# Redesigning an antibody Fv against a gamma-glutamylcyclotransferase family protein

The target is a gamma-glutamylcyclotransferase family protein from the PVC group.

Target sequence: MTQRLFVYGTLKRGLSRHAALAGQRFLGPGRTQPHYRLYVVADFPGLVRVADGAGRSIRGEVWEVSEACLRRLDEIEGVADALFYRAPVELTPPFDDRPVLAYLYAAPVRRLREFPGDEWPYRSSHPAD

Starting Fv, numbered sequentially along each chain: VH: EVQLVESGGGLVQPGGSLRLSCAASGFTLNFISIHWVRQAPGKGLEWVASIFVSKEVTSYADSVKGRFTISADTSKNTAYLQMNSLRAEDTAVYYCARDGNHRDSDGKLLLVTYMAYWGQGTLVTVSS VL: DIQMTQSPSSLSASVGDRVTITCRASQSIEIQLAWYQQKPGKAPKLLIYSADDLQSGVPSRFSGSRSGTDFTLTISSLQPEDFATYYCQQNYDTPYTFGQGTKVEIK

Predicted starting complex, target first:
Amino acid sequence: MTQRLFVYGTLKRGLSRHAALAGQRFLGPGRTQPHYRLYVVADFPGLVRVADGAGRSIRGEVWEVSEACLRRLDEIEGVADALFYRAPVELTPPFDDRPVLAYLYAAPVRRLREFPGDEWPYRSSHPAD
Amino acid sequence: EVQLVESGGGLVQPGGSLRLSCAASGFTLNFISIHWVRQAPGKGLEWVASIFVSKEVTSYADSVKGRFTISADTSKNTAYLQMNSLRAEDTAVYYCARDGNHRDSDGKLLLVTYMAYWGQGTLVTVSS
Amino acid sequence: DIQMTQSPSSLSASVGDRVTITCRASQSIEIQLAWYQQKPGKAPKLLIYSADDLQSGVPSRFSGSRSGTDFTLTISSLQPEDFATYYCQQNYDTPYTFGQGTKVEIK
């Protein structure tokens, strides 16, 4: 059994934790609906769902992953300790036709800065795609 | 009490290797960033590398990228800096430091991402 | 890379003096600035984080402030134990650069 996972941080291709997706299938670039904010936690981002009109559209990658991969990712993302939690994420086409999961940041954000770009780690927004 | 103790410094020839250790006590490494900061004799502070231990997210100064590797072993509560292809300009006192991340009385994780606690340093000398 | 420029490089002062040290970032770092104190032969000690938040156990004579990309560390009444070198550091983006330091000496 496989699931779709949206990754927006260090799990992306070419970034520091990408090896955790070894053997999984890349489906393509993806983008959230404008209901999210991206915070800088340390040298990695955290995605937070916010009220409509207060959020941004965040760019990332959509992967098809096994349940075994998800169990490993849950450990890496500190789900048992409420650093992140895994939940559905609202994406734009073409990845709006079935459920996609993401790791959302679970700890307080009050002392964190918002990431200034729409795609980690690039600090300026990309042109509209 | 939070304590960090560096070890593994010494004299090494150019091109050589050394592994520094940062033994932690009074806390666990989970949800903690460990940093290495160096100070050449008579000079200022220079950030070298960081790791957020639970996610194994690493970052490096350009001057050491490809030569140094930061890591952590949570079972030993110890962080490491593997230094390869050492050069004379790597001569410095190496400090390990941690952030101020902690859990409050309700168990919620609070992130204080500045270098709040420091070890005593270990000297690395790269000389022929 | 974000450059952190401290001024002055050194200063001489007497016990009881008000001392100010300035750190300028080469770009916006919002409030992502810390101040450290270092005495000879010792590790640095965190004084101020997030530009103006006092670290636990640090005397209230230390304070920080920000105006745009200019950050100031103030010691309201210099004490004998405050003669040290002071560094600012940004943690906005890697590399997490330090200023060159400011040595505070007895007059």

Every structure and outcome here comes from computational prediction, not from an assay.

## Design 1: light-chain Y96→D

Light-chain Y96, in CDR-L3, only grazes target A42 and D43. Engineered into the starting Fv, our first reference, Y96→D is predicted to tighten binding greatly.

The aspartate has no steady partner, but contacts shift elsewhere. Heavy-chain F31 reaches target G78, the backbone hydrogen bond to target R17 passes from heavy-chain K55 to S54, and the K55 backbone bonds to target S16 instead. Heavy-chain F52 and V57 lose target L83 and F44, respectively. Removing the bulky ring may let the Fv settle differently. This design becomes the reference.

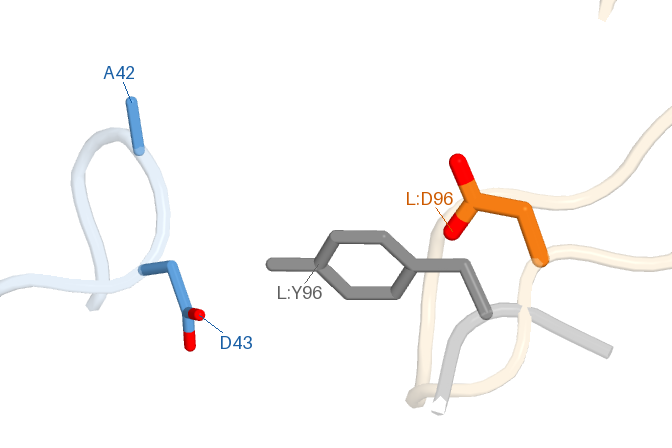
Light-chain Y96→D near target A42 and D43, with the old side chain gray, the new one orange and target residues blue. These views use one predicted model apiece and draw its polar contacts as dashes; the text goes by what most predictions agree on, which may be fewer bonds.

## Design 2: light-chain Y92→N/D93→N

In CDR-L3, light-chain Y92 lies against target R113 and hydrogen-bonds to it through the backbone, while light-chain D93 forms salt bridges with target R113 and R123. The Y92→N/D93→N variant is expected to bind about as well as the reference.

Light-chain N92 keeps the tyrosine's contacts and adds a hydrogen bond to target R113, and light-chain Q32 bonds to the backbone of target R111. Light-chain N93 only brushes its former partners. The new hydrogen bonds may offset the lost charge pairing. The reference stays.

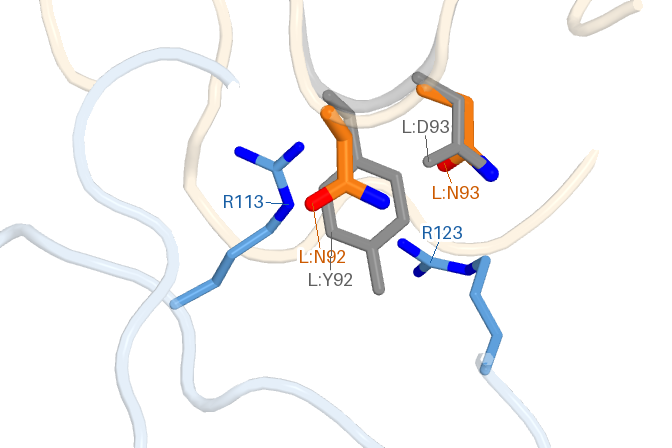
Light-chain Y92→N/D93→N with target R113 and R123.

## Design 3: heavy-chain E56→Q/L111→P

Heavy-chain E56, in CDR-H2, rests against target R17 in a salt bridge, and heavy-chain L111, in CDR-H3, contacts target V41 and L83. Here is the prediction for E56→Q/L111→P: binding is sharply down.

The Fv cannot be placed reliably, so its new contacts are unknown. Glutamine removes a charge, while proline shrinks a hydrophobic side chain and may distort its loop, but this design cannot separate their effects. Neither is kept.

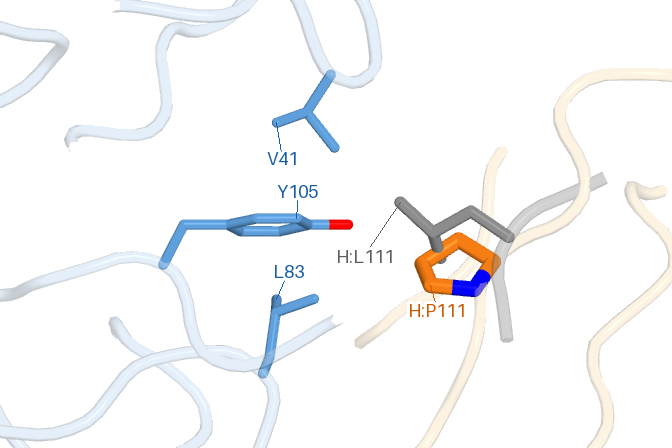
Heavy-chain L111→P with target V41, L83 and Y105.

## Design 4: heavy-chain K55→L

Heavy-chain K55, in CDR-H2, lies along target F44, forms a salt bridge with target E77 and bonds through its backbone to target S16. Variant K55→L, modelled against the target, shows a large loss in affinity.

No dependable binding geometry emerges. Lysine offers both a hydrocarbon stem for the aromatic ring and a positive tip for the glutamate, and leucine can probably imitate only the stem. The reference keeps lysine.

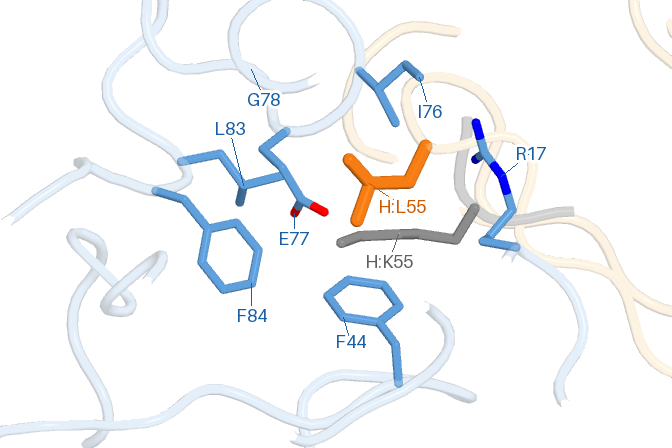
Heavy-chain K55→L with target R17, F44, E77, F84 and their neighbours.

## Design 5: heavy-chain E56→L

This replacement removes the charge that heavy-chain E56 pairs with target R17. By prediction, E56→L leaves the Fv binding about as tightly as the reference.

Leucine still leans on target R17, although the salt bridge is gone. Nonpolar contact with the arginine's long side chain apparently suffices, which casts suspicion on the proline in design 3 without proving it responsible. The reference is unchanged.

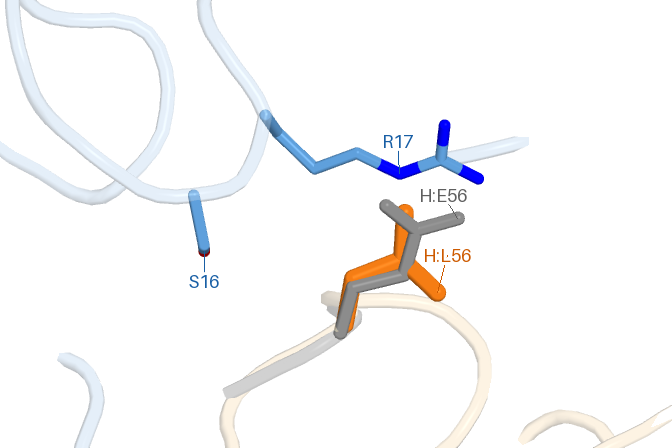
Heavy-chain E56→L with target S16 and R17.

## Design 6: heavy-chain E56→L/K108→N

The same leucine now comes with a replacement of heavy-chain K108, a CDR-H3 residue that touches target A82. The prediction flags E56→L/K108→N as far looser than the reference.

The modelled complex is too uncertain to show contacts. Since E56→L alone makes little difference, adding K108→N appears to tip the balance, but the cause could be the combination rather than asparagine itself. The pair is set aside.

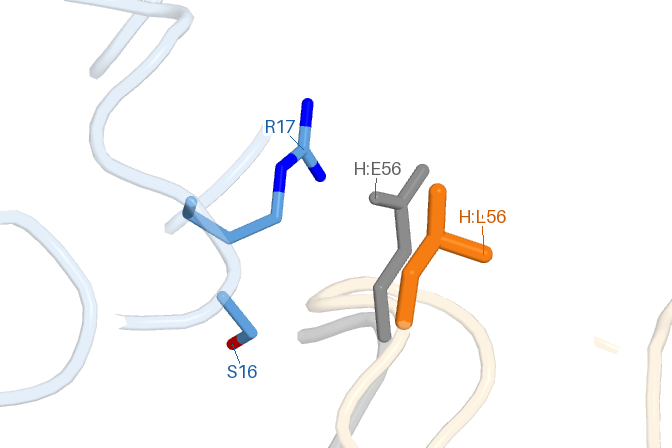
Heavy-chain E56→L, laid onto the earlier design's pose, with target S16 and R17.

## Design 7: heavy-chain K55→W

Tryptophan replaces the heavy-chain lysine that contacts target S16, F44 and E77. Built into the reference, K55→W is predicted to loosen binding severely.

The Fv finds no convincing position. An aromatic ring might suit target F44, but it cannot form a salt bridge with E77 and may crowd the site. As with leucine, the missing charge is a plausible cause. The replacement is dropped.

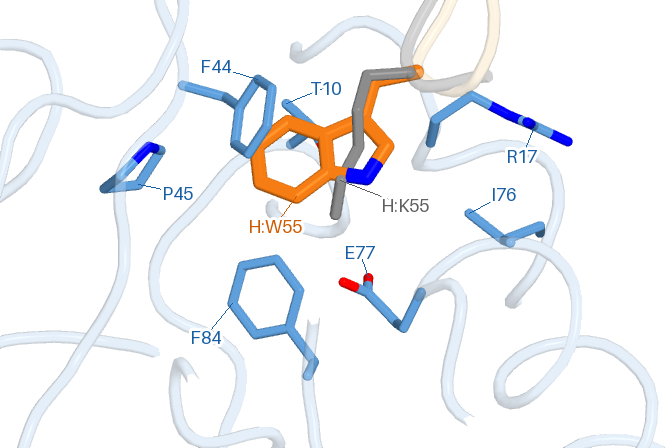
Heavy-chain K55→W, laid onto the earlier design's pose, with target residues including T10, R17, F44 and E77.

## Design 8: light-chain D53→N

Light-chain D53, in CDR-L2, forms a salt bridge with target R111. The D53→N variant is expected to bind much less avidly than the reference.

There is no trustworthy structure to inspect. Still, asparagine has nearly the shape of aspartate without its charge, which suggests that the negative charge matters here. Aspartate stays.

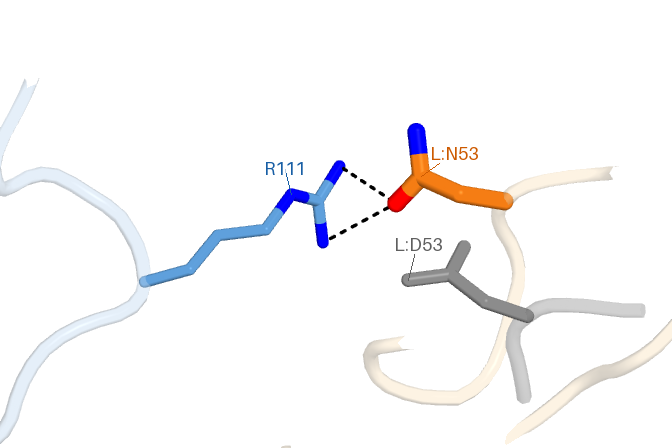
Light-chain D53→N with target R111.

## Design 9: heavy-chain F52→L

Heavy-chain F52, in CDR-H2, sits against target A42 and F44. The computed call for F52→L is that binding falls steeply.

The arrangement of the complex is left unresolved. Leucine is hydrophobic too, so this patch probably needs the reach or flat face of the ring. The reference retains phenylalanine.

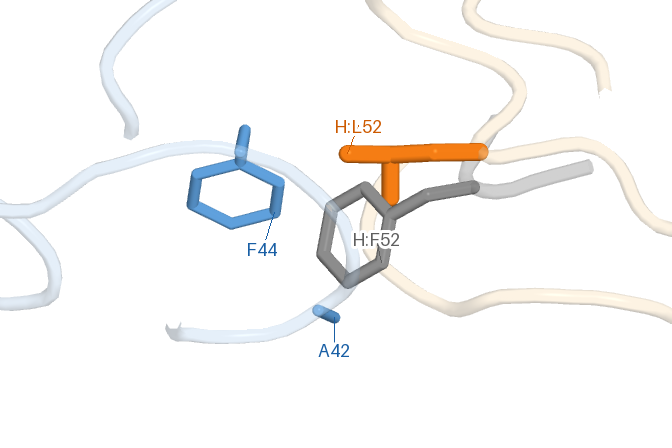
Heavy-chain F52→L, laid onto the earlier design's pose, with target A42 and F44.

## Design 10: heavy-chain K55→T/light-chain I31→W

Heavy-chain K55 engages target S16, F44 and E77, while light-chain I31, in CDR-L1, rests on target R111. Variant K55→T/I31→W, set against the reference, shows a large predicted loss in affinity.

Its contacts cannot be assigned with confidence. Short, neutral threonine gives up the salt bridge, which fits designs 4 and 7, but the bulky light-chain tryptophan may also contribute. Neither replacement goes forward.

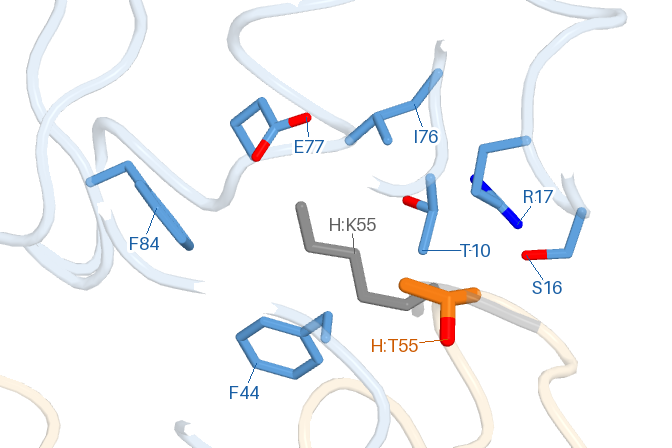
Heavy-chain K55→T with target S16, R17, F44, E77 and nearby residues.

## Design 11: heavy-chain F31→Y

Heavy-chain F31, in CDR-H1, nestles against target G78, D81 and L83. In the prediction, F31→Y leaves the Fv binding far less tightly.

No reliable complex is available to show why. Tyrosine adds only a hydroxyl, which may lack room or be buried without a hydrogen-bond partner. The reference stands.

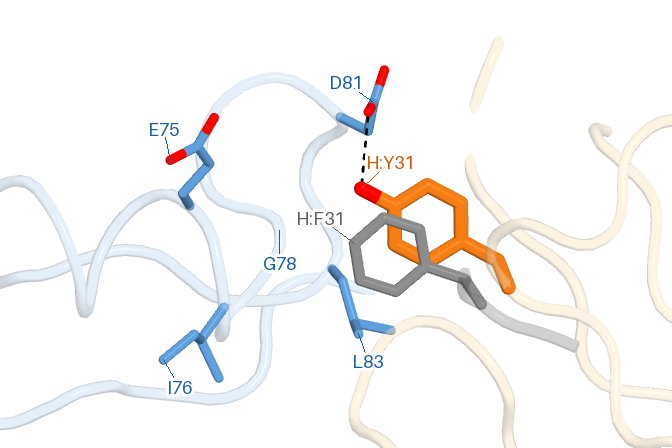
Heavy-chain F31→Y with target E75, I76, G78, D81 and L83.

## Design 12: light-chain Q32→H

Light-chain Q32, in CDR-L1, makes only glancing contact with target R113. The prediction flags Q32→H as tighter than the reference.

Histidine settles against target L112 and R113, and heavy-chain K108 gains a hydrogen bond to the backbone of target A106. The flat ring probably offers a better packing surface than flexible glutamine. This design becomes the reference.

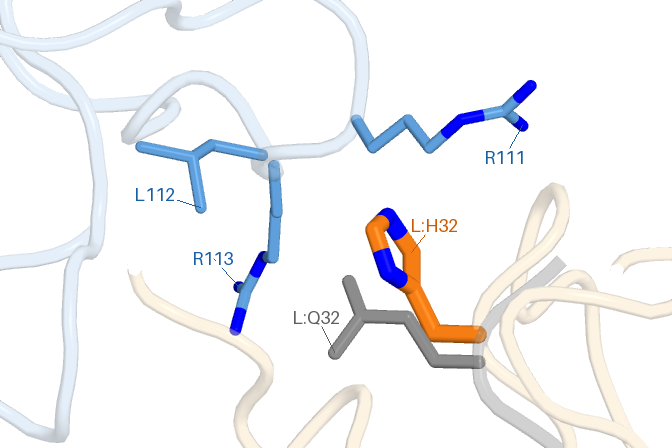
Light-chain Q32→H with target R111, L112 and R113.

## Design 13: heavy-chain I32→V/K108→N

Heavy-chain I32, in CDR-H1, has no lasting contact with the target, while heavy-chain K108 now bonds to the backbone of target A106. Engineered into the reference, I32→V/K108→N is predicted to tighten binding.

Valine also stays off the target, and asparagine loses the hydrogen bond and merely skims target P108. Elsewhere, heavy-chain S54 gains a hydrogen bond to the backbone of target I76. The local contacts do not explain the gain, and neither replacement can claim it alone. The contrast with design 6 suggests that the effect of K108→N depends on what accompanies it. Both replacements enter the reference.

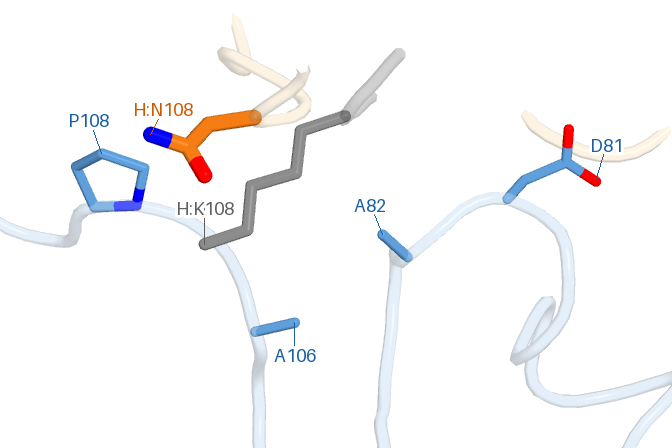
Heavy-chain K108→N with target D81, A82, A106 and P108.

## Design 14: heavy-chain V53→P/D106→S

Neither heavy-chain V53, in CDR-H2, nor heavy-chain D106, in CDR-H3, touches the target consistently. The V53→P/D106→S variant is expected to bind more avidly than the reference.

The new residues make no steady contact either, but heavy-chain N108 now lies against target A106 and A107 and bonds to the A106 backbone. Heavy-chain F52, L110 and L111 give up contact with target L83, P108 and Y105, respectively. Proline may stiffen CDR-H2, or serine may let CDR-H3 shift; their contributions cannot be separated. Both are kept.

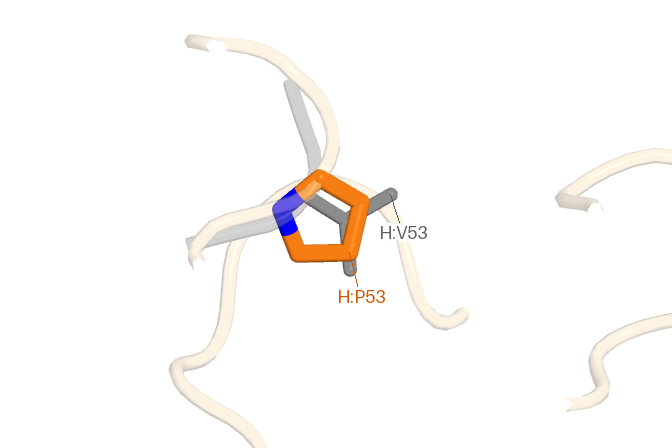
Heavy-chain V53→P, with no target residue close enough to be drawn.

## What this target wants from a binder

Design 14 is the best overall, with a confidently modelled interface and far better predicted binding than the start. It carries heavy-chain I32→V/V53→P/D106→S/K108→N and light-chain Q32→H/Y96→D.

Final Fv: VH: EVQLVESGGGLVQPGGSLRLSCAASGFTLNFVSIHWVRQAPGKGLEWVASIFPSKEVTSYADSVKGRFTISADTSKNTAYLQMNSLRAEDTAVYYCARDGNHRDSSGNLLLVTYMAYWGQGTLVTVSS VL: DIQMTQSPSSLSASVGDRVTITCRASQSIEIHLAWYQQKPGKAPKLLIYSADDLQSGVPSRFSGSRSGTDFTLTISSLQPEDFATYYCQQNYDTPDTFGQGTKVEIK

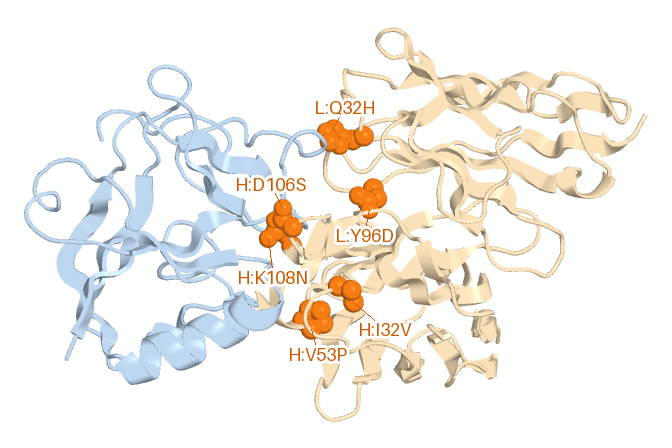
The whole final complex, with the target pale blue, the binder pale orange and side chains that differ from the start as orange spheres.

On the heavy chain, the predictions favor a long, positive K55 spanning target F44 and E77, supported by F52 against target A42 and F44 and by F31 against target G78 and D81. Heavy-chain position 56 accepts glutamate or, as a lone replacement, leucine beside target R17. Heavy-chain R103 pairs with target D81, and heavy-chain L109 and L111 cover target L83, though none of these is tested alone.

On the light chain, they favor acidic D53 opposite target R111, histidine at 32 against target L112 and R113, and aspartate over tyrosine at 96. Light-chain positions 92 and 93 tolerate a pair of asparagines, so salt bridges are not all equally important.

The predictions argue against neutralizing heavy-chain K55 or light-chain D53, and against even the conservative heavy-chain replacements F31→Y and F52→L. They favor preserving these anchors while varying loop positions that touch the target lightly or not at all.